Biochemist: The site on this bacterial transposase is a short loop flanked by helices, where charged side chains lie among a few hydrophobic ones. How does an antibody Fv grip such a surface when every polar group it covers needs a partner to replace water?

The target sequence is: MSIRYSQDFKDSLVKLHQEGRSLKSLAEEFGPSKDSIAIWVKQATPVMIQGRSKTFKDVKQLDKRLAILEEENEILSRIA

The starting Fv is: VH: EVQLVESGGGLVQPGGSLRLSCAASGFTFSDYGMSWVRQAPGKGLEWVSVILEYDIINYADSVKGRFTISRHNSKNTLYLQMNSLRAEDTAVYYCARRDDHIDVWGQGTTVTVSS VL: DIVMTQSPSFLSASVGDRVTITCRASQGIKDFSLAWYQQKPGKAPKLLIYAADKLQSGVPSRFSGSGSGTEFTLTISSLQPEDFATYYCQQNYDMLRLTFGQGTKLEIK

Predicted complex (target, then binder):
């Protein structure tokens, strides 16, 4: 059974990592796996899209919307 | 025993290219962030680049656009591709392992950029 | 970038002296993010102090660290001949943009 963590807790670990704590030492002290913390860090890290700063979470949302639109376009192409 | 061994240094002309390698042993390479740190003759330490264990990368402004850090986890190897080399890039280049801080350093490999 | 400024840049002292080296950060940083390194001529640096005041394993107890915010110190309580080296402070408060102080060269009289 997976452990659920509050967003505030995740944000705190991300901040500690950004301030120099290793993923390994955070996992040892606080409990979440290194891989979980890495995911949370990536989701909080800005990337540039169309000249704007976006987080990994924002990019993931855009990818999901793109996949939906591509599927709809394929269906419309078959009807036409 | 934890070891980092750099290689690939040498003499190169300005504008040239060189690729540094760092062979890691004695630890789970993929669990650690890695850095390159350089030291010009008679000067202090200068951070060059970092690659974290989840592949987030950054560079010092002085090398951005010219140097590329990469890693190959199954080979336990860190790389630094150096292009458009300048005289001011002349230094000993250290491979460095990061836990909370840099805790292991290699012996360094010397890069000399000279006509 | 967070600029780390050490003072003094150069220090000469006798065996047995108490030596203090200061590192100033251009902005406040967390104590956890501050480390001290020793480098002997021709060798790679070695971690001495991490998290501002924690002694790395194998480092003699005559070394200690203190400070917070923007001012940090490295102290050698009784200088030994083997302590001839250059000392660097280093911050990783920005985990993607590390910086070192310019170094303090310690000579033994």

Structural biologist: It starts by pairing charges. I use HC and LC for the antibody's heavy and light chains, each numbered sequentially, so residues without a prefix are the target's. HC Asp31 forms a salt bridge with Lys34, HC Asp100 with Arg21, and LC Lys30 with Glu19. HC Tyr54 hydrogen-bonds to His17 and lies against Leu23, Ala38, Val41 and Lys42. All structures and outcomes here come from computation, with none measured in an assay.

Biochemist: What does HC Ile56→Trp do in CDR-H2?

Structural biologist: It is favored by the calculation and becomes the reference, the design against which new variants are compared. Isoleucine rests only on Thr45, whereas the larger indole also reaches Val41 and Lys42. Elsewhere, LC Phe32 gains contact with Glu19. Covering more of the helix may help, though that is only an inference.

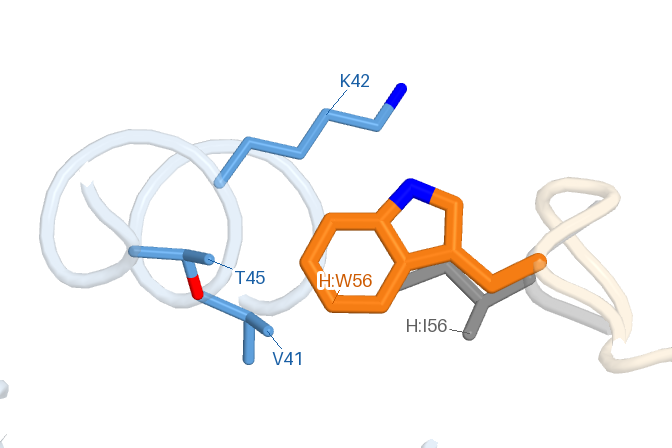
HC Ile56→Trp is shown beside Val41, Lys42 and Thr45, with the old side chain gray, the new one orange and target residues blue. Throughout, dashed lines are the polar contacts of just the one model drawn; the text follows the consensus of the predictions, so the two can differ.

Biochemist: And LC Met95→Phe, in CDR-L3?

Structural biologist: This variant is expected to be a stronger binder, and the change is kept. Both side chains lie against His17 and Gln18, and the main-chain hydrogen bond with Gln18 persists. The new contact is nearby, where LC Asn92 bonds to the backbone of Gly20. A rigid ring may seat the antibody loop better than flexible methionine does.

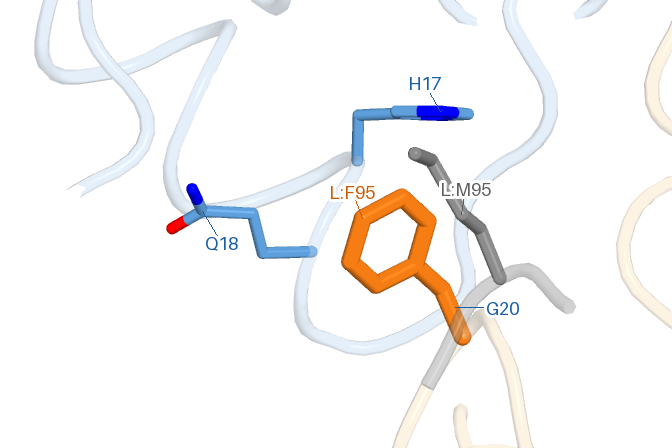
LC Met95→Phe is shown with target His17, Gln18 and Gly20.

Biochemist: What happens with HC Trp56→Asn?

Structural biologist: The calculation finds little difference, so tryptophan stays. Asparagine gives up the packing against Val41 and Lys42 and finds no lasting partner. That weakens the idea that broader coverage explains tryptophan's advantage. Removing the β-branched isoleucine might matter more, but the contacts do not settle it.

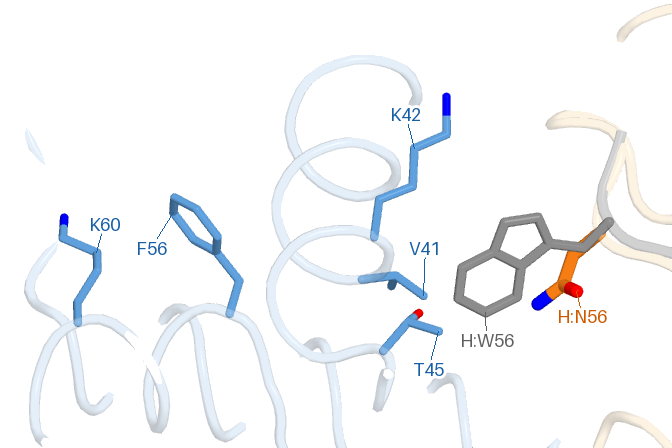
HC Trp56→Asn appears with target residues including Val41, Lys42 and Thr45.

Biochemist: How does LC Phe32→Trp fare in CDR-L1?

Structural biologist: It is disfavored by the calculation. Phenylalanine fits against Leu16, Glu19 and Arg21. Tryptophan keeps Leu16 and Arg21 and hydrogen-bonds to the Glu19 backbone, but the antibody shifts and LC Ser33 loses its own bond to that backbone. The bigger ring seems to fit only by disturbing its neighbors, and phenylalanine remains.

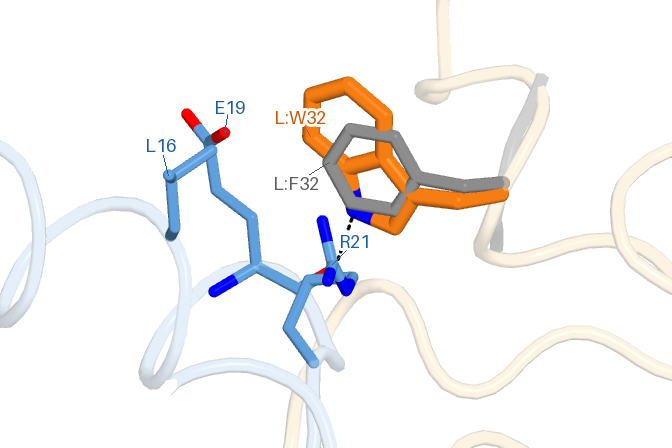
LC Phe32→Trp is drawn with target Leu16, Glu19 and Arg21.

Biochemist: What about HC Asp55→Glu together with LC Asn92→Thr?

Structural biologist: The calculation favors the pair, and both enter the reference. Neither acid at HC position 55, in CDR-H2, holds on to the target. In CDR-L3, threonine only grazes Glu19 and Gly20, giving up asparagine's hydrogen bond to the Gly20 backbone, while HC Arg98 in CDR-H3 now bonds there. That exchange of partners may be the benefit, but neither change can be credited alone.

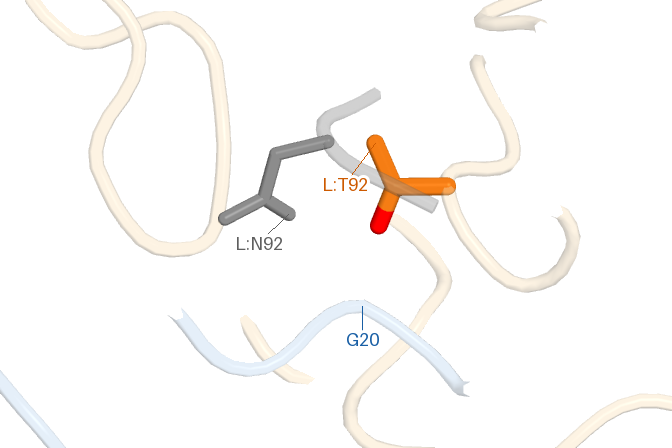
LC Asn92→Thr is shown near target Gly20.

Biochemist: Suppose LC Phe32→Tyr, LC Tyr93→Arg and LC Phe95→Gly come together.

Structural biologist: That variant is expected to be a much weaker binder and is set aside. LC Tyr32 keeps Leu16 and Arg21 but loses Glu19. In CDR-L3, arginine merely brushes Gln18 and Glu19, forming no salt bridge to replace the ring's packing on Glu19. Glycine loses the His17 contact and the main-chain bond to Gln18. Although LC Leu96 gains contact with Gly20, HC Tyr54 and HC Trp56 lose some helix packing. Removing two rings from CDR-L3 is a plausible cause, but the changes are not separated.

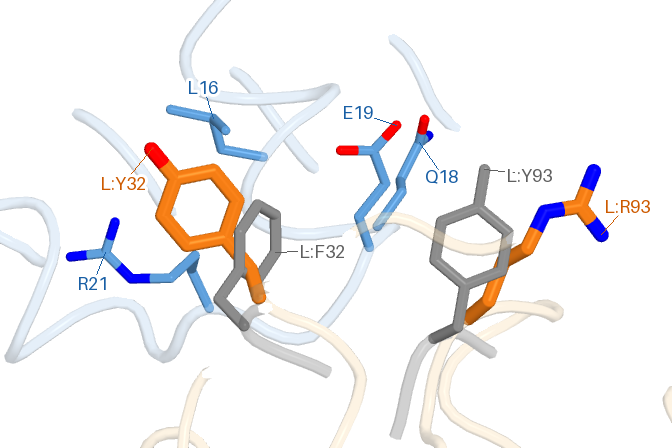
LC Phe32→Tyr and LC Tyr93→Arg appear with target Leu16, Gln18, Glu19 and Arg21.

Biochemist: And HC Tyr32→Leu, HC Trp56→Gln and LC Lys30→Arg?

Structural biologist: This combination is expected to be a stronger binder and becomes the reference. In CDR-H1, leucine lies against Lys24 just as tyrosine does, while HC Gln56 has no steady contact. In CDR-L1, arginine makes a salt bridge to Glu19, which the lysine of the preceding reference only leans on. HC Glu53 also gains a bond to the Leu23 backbone, and HC Tyr54 loses Ala38. The polar gains may explain the result, and the indole again looks dispensable.

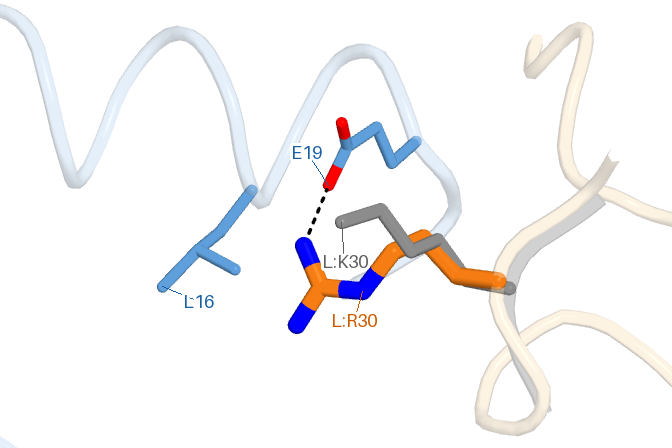
LC Lys30→Arg is shown with target Leu16 and Glu19.

Biochemist: What does LC Arg30→Tyr do?

Structural biologist: It is strongly disfavored by the calculation, so arginine stays. Tyrosine still lies against Glu19, but a neutral phenol cannot form the salt bridge. Since this is a single change, it suggests that the position needs positive charge beside the carboxylate, and that contact alone is not enough.

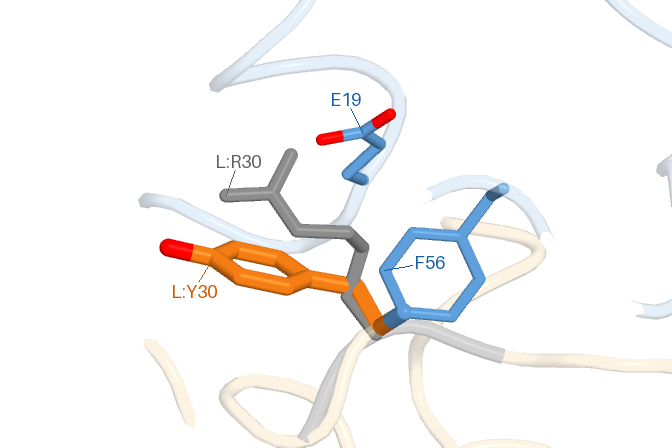
LC Arg30→Tyr is drawn with target Glu19 and Phe56.

Biochemist: How about HC Asp31→Tyr with HC Asp99→Tyr?

Structural biologist: A much weaker binder is expected, and both aspartates are retained. The variant loses the CDR-H1 salt bridge to Lys34 and the CDR-H3 hydrogen bond from HC Asp99 to Ser22, and neither tyrosine settles on the target. The antibody also shifts, parting LC Ser33 from the Glu19 backbone. Short acids probably suit these polar partners better than bulky rings do, though either change could dominate.

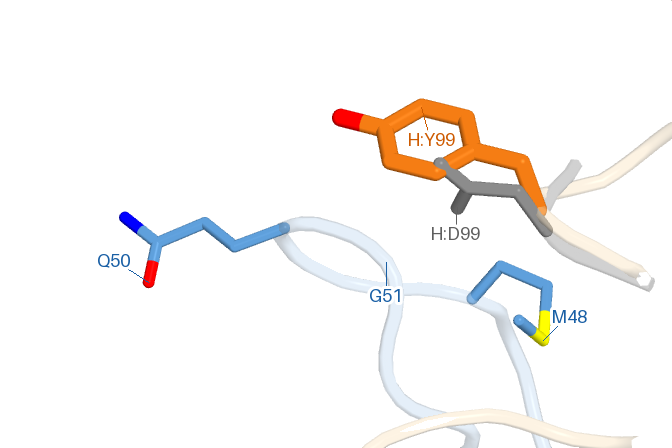
HC Asp99→Tyr appears with target Met48, Gln50 and Gly51.

Biochemist: What comes of LC Phe95→Tyr?

Structural biologist: It is expected to bind about as well as the reference, which keeps phenylalanine. Both rings rest on His17 and Gln18. Tyrosine shows the main-chain bond to Gln18, which the current reference lacks, but neither that bond nor the added hydroxyl brings a clear advantage.

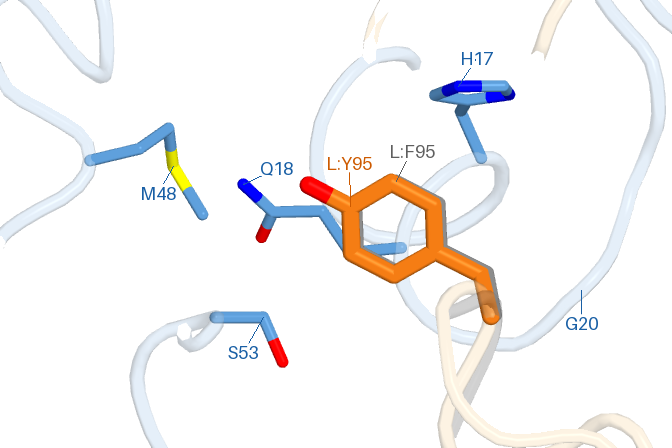
LC Phe95→Tyr is shown with target residues including His17, Gln18 and Gly20.

Biochemist: And HC Arg98→Asn combined with LC Arg30→Lys?

Structural biologist: The calculation strongly disfavors this pair, and it is dropped. The shorter asparagine loses the bond to the Gly20 backbone, and a new salt bridge from HC Asp99 to Lys24 does not compensate. Lysine preserves both the packing and the salt bridge with Glu19. Suspicion therefore falls on the loss of HC Arg98, although no variant tests it alone.

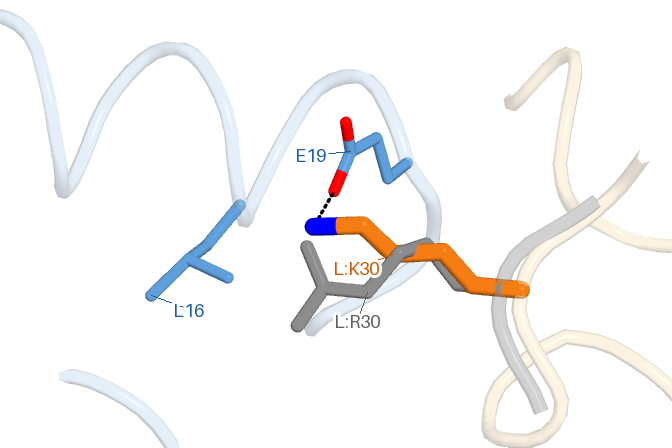
LC Arg30→Lys is drawn beside target Leu16 and Glu19.

Biochemist: What is the effect of LC Tyr93→Ile?

Structural biologist: The variant is expected to be a far weaker binder, so the reference stands. Tyrosine lies against Glu19, whereas isoleucine makes no lasting contact. LC Ser33 also loses its backbone bond to Glu19, and HC Asp31 its packing against Lys34. A shorter, branched side chain apparently cannot replace a ring that helps position the wider interface.

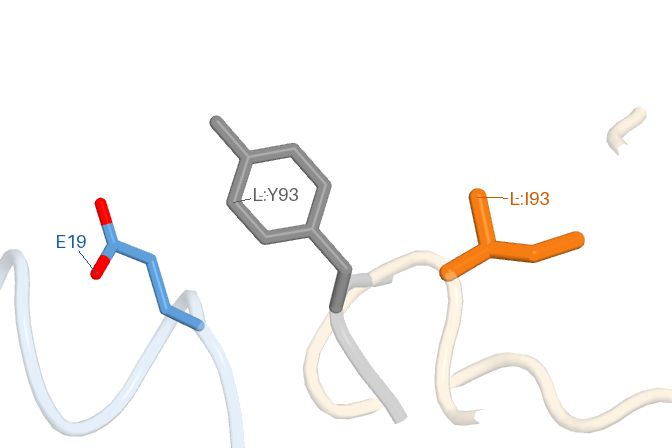
LC Tyr93→Ile is shown with target Glu19.

Biochemist: And LC Tyr93→Phe at the same position?

Structural biologist: The calculation has no clear preference, and tyrosine stays. Phenylalanine preserves the packing against Glu19, while LC Arg30 comes near the like-charged Lys15 without an evident net cost. Taken with isoleucine, this suggests that the flat ring matters and its hydroxyl is optional.

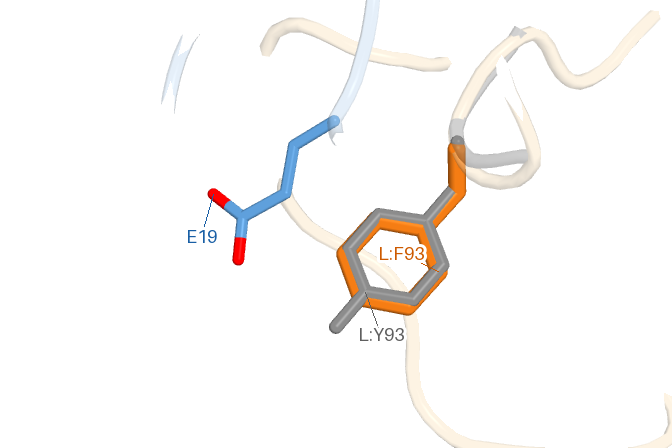
LC Tyr93→Phe is shown with target Glu19.

Biochemist: What happens with HC Tyr54→Thr, HC Asp100→Tyr and LC Phe95→Thr?

Structural biologist: Together they are heavily disfavored by the calculation and are not kept. The antibody cannot be placed reliably, so I can only describe what the old residues do. HC Tyr54 bonds to His17 and packs against Leu23, Val41 and Lys42. HC Asp100 pairs with Arg21 and bonds to Ser22 and Ser25, and LC Phe95 covers His17 and Gln18. With three antibody loops altered at once, the loss cannot be apportioned.

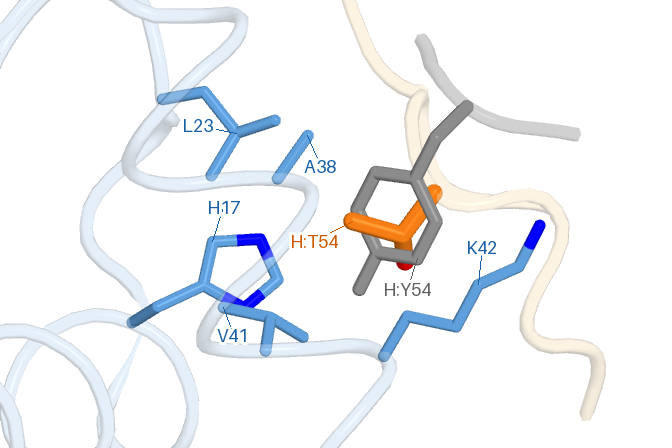
HC Tyr54→Thr appears with target His17, Leu23, Ala38, Val41 and Lys42.

Biochemist: How do HC Leu52→Gly, LC Phe32→Leu and LC Ser33→Tyr fare?

Structural biologist: This variant is expected to be a much weaker binder, leaving the reference unchanged. Its binding geometry is also uncertain. In the reference, HC Leu52 of CDR-H2 just skims His17, LC Phe32 rests on Arg21, and LC Ser33 bonds to the Glu19 backbone. Tyrosine might crowd the serine's space, and glycine might loosen CDR-H2, but both ideas are conjecture.

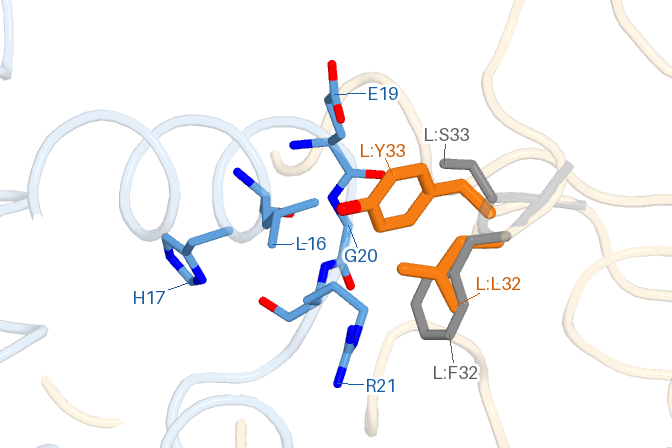
LC Phe32→Leu and LC Ser33→Tyr are overlaid on the reference pose with target Leu16, His17, Glu19, Gly20 and Arg21.

Biochemist: What about HC Tyr54→Trp with LC Tyr93→Lys?

Structural biologist: The calculation disfavors them by a wide margin, and both tyrosines stay. No trustworthy arrangement of the complex emerges. An indole may not reproduce the phenol's fit and its hydrogen bond to His17, while lysine removes the ring beside Glu19. Either could be responsible, but offering Glu19 another positive charge does not rescue the pair.

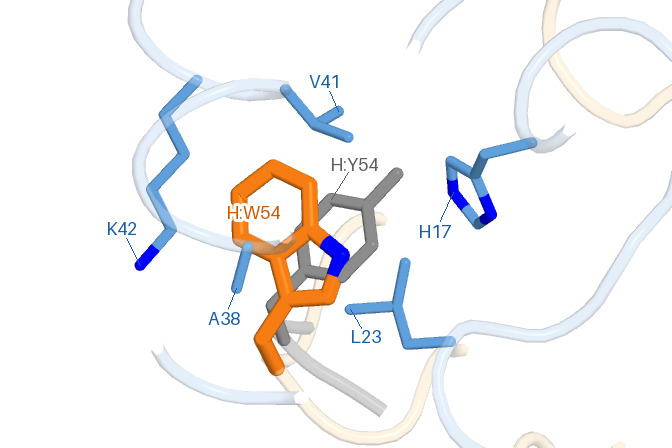
HC Tyr54→Trp is overlaid on the reference pose with target His17, Leu23, Ala38, Val41 and Lys42.

Biochemist: What does LC Phe95→His give?

Structural biologist: Predicted binding is essentially unchanged, and phenylalanine remains. Histidine keeps the packing against His17 and Gln18 and adds hydrogen bonding to the Gln18 backbone. As with tyrosine, extra bonding brings no clear gain, so the shared ring shape is probably what counts.

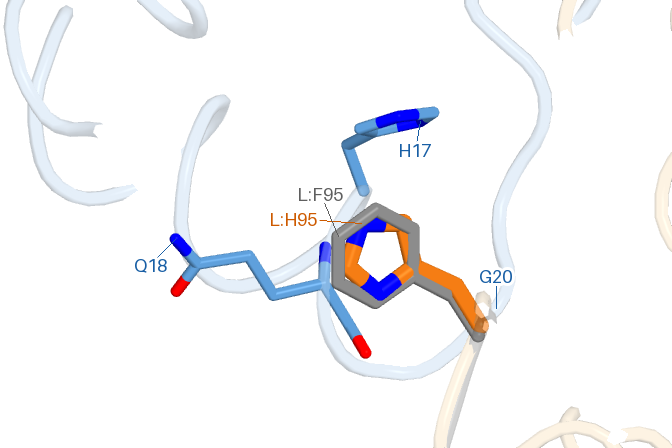
LC Phe95→His is drawn with target His17, Gln18 and Gly20.

Biochemist: And HC Asp100→Ser, in CDR-H3?

Structural biologist: It is expected to be a weaker binder, so aspartate is kept. Serine still touches Arg21 and hydrogen-bonds to Ser22 and Ser25, but the salt bridge with Arg21 disappears, as does the bond from HC Arg98 to Gly20. The negative charge seems to contribute something that neutral hydrogen bonds cannot replace.

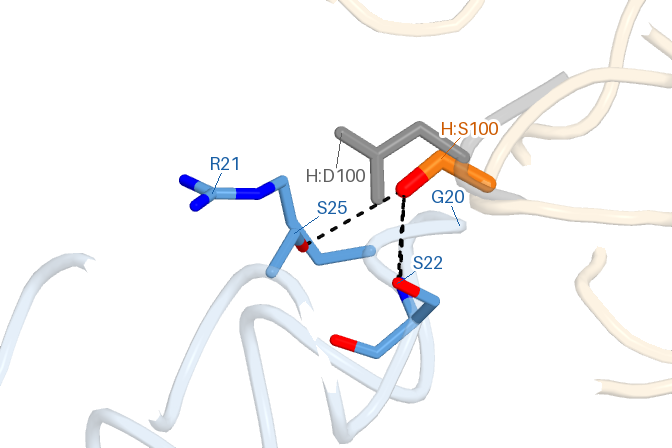
HC Asp100→Ser is shown with target Gly20, Arg21, Ser22 and Ser25.

Biochemist: Which design comes out best overall?

Structural biologist: It is the one carrying HC Tyr32→Leu, HC Asp55→Glu and HC Ile56→Gln, with LC Lys30→Arg, LC Asn92→Thr and LC Met95→Phe. It is expected to be a much stronger binder than the starting Fv, and its interface is predicted with confidence.

Its sequence is: VH: EVQLVESGGGLVQPGGSLRLSCAASGFTFSDLGMSWVRQAPGKGLEWVSVILEYEQINYADSVKGRFTISRHNSKNTLYLQMNSLRAEDTAVYYCARRDDHIDVWGQGTTVTVSS VL: DIVMTQSPSFLSASVGDRVTITCRASQGIRDFSLAWYQQKPGKAPKLLIYAADKLQSGVPSRFSGSGSGTEFTLTISSLQPEDFATYYCQQTYDFLRLTFGQGTKLEIK

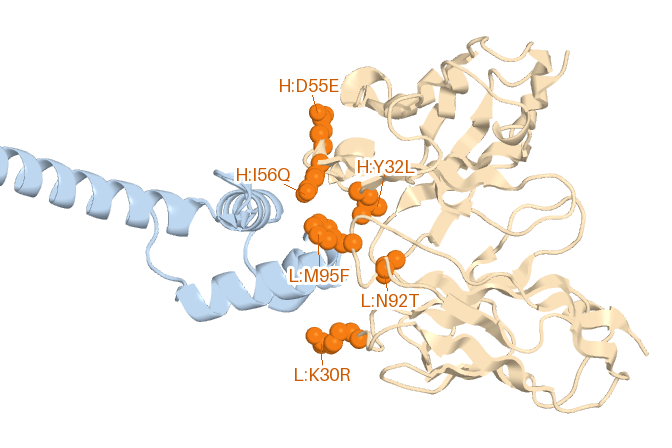
The whole final complex is shown with the target pale blue, the binder pale orange and side chains that differ from the start as orange spheres.

Biochemist: So what does this target want from a binder?

Structural biologist: The predictions favor matched charges around the target's loop, most clearly a cation at LC position 30 for Glu19 and an aspartate at HC position 100 for Arg21. Backbone hydrogen bonds, from HC Arg98 to Gly20 and from LC Ser33 to Glu19, accompany the best design. HC Asp31 facing Lys34, HC Asp99 facing Ser22 and HC Tyr54 between the helices also look worth preserving, although that evidence comes from combined changes.

They also favor single aromatic rings along the stretch from His17 to Arg21: phenylalanine at LC position 32, tyrosine or phenylalanine at LC position 93, and phenylalanine, tyrosine or histidine at LC position 95. HC position 56 can be polar and need not touch the target. The calculations argue against neutralizing the salt bridges, enlarging LC Phe32 to tryptophan, stripping the rings from CDR-L3, or putting bulky residues in place of the small polar ones that bond to the target.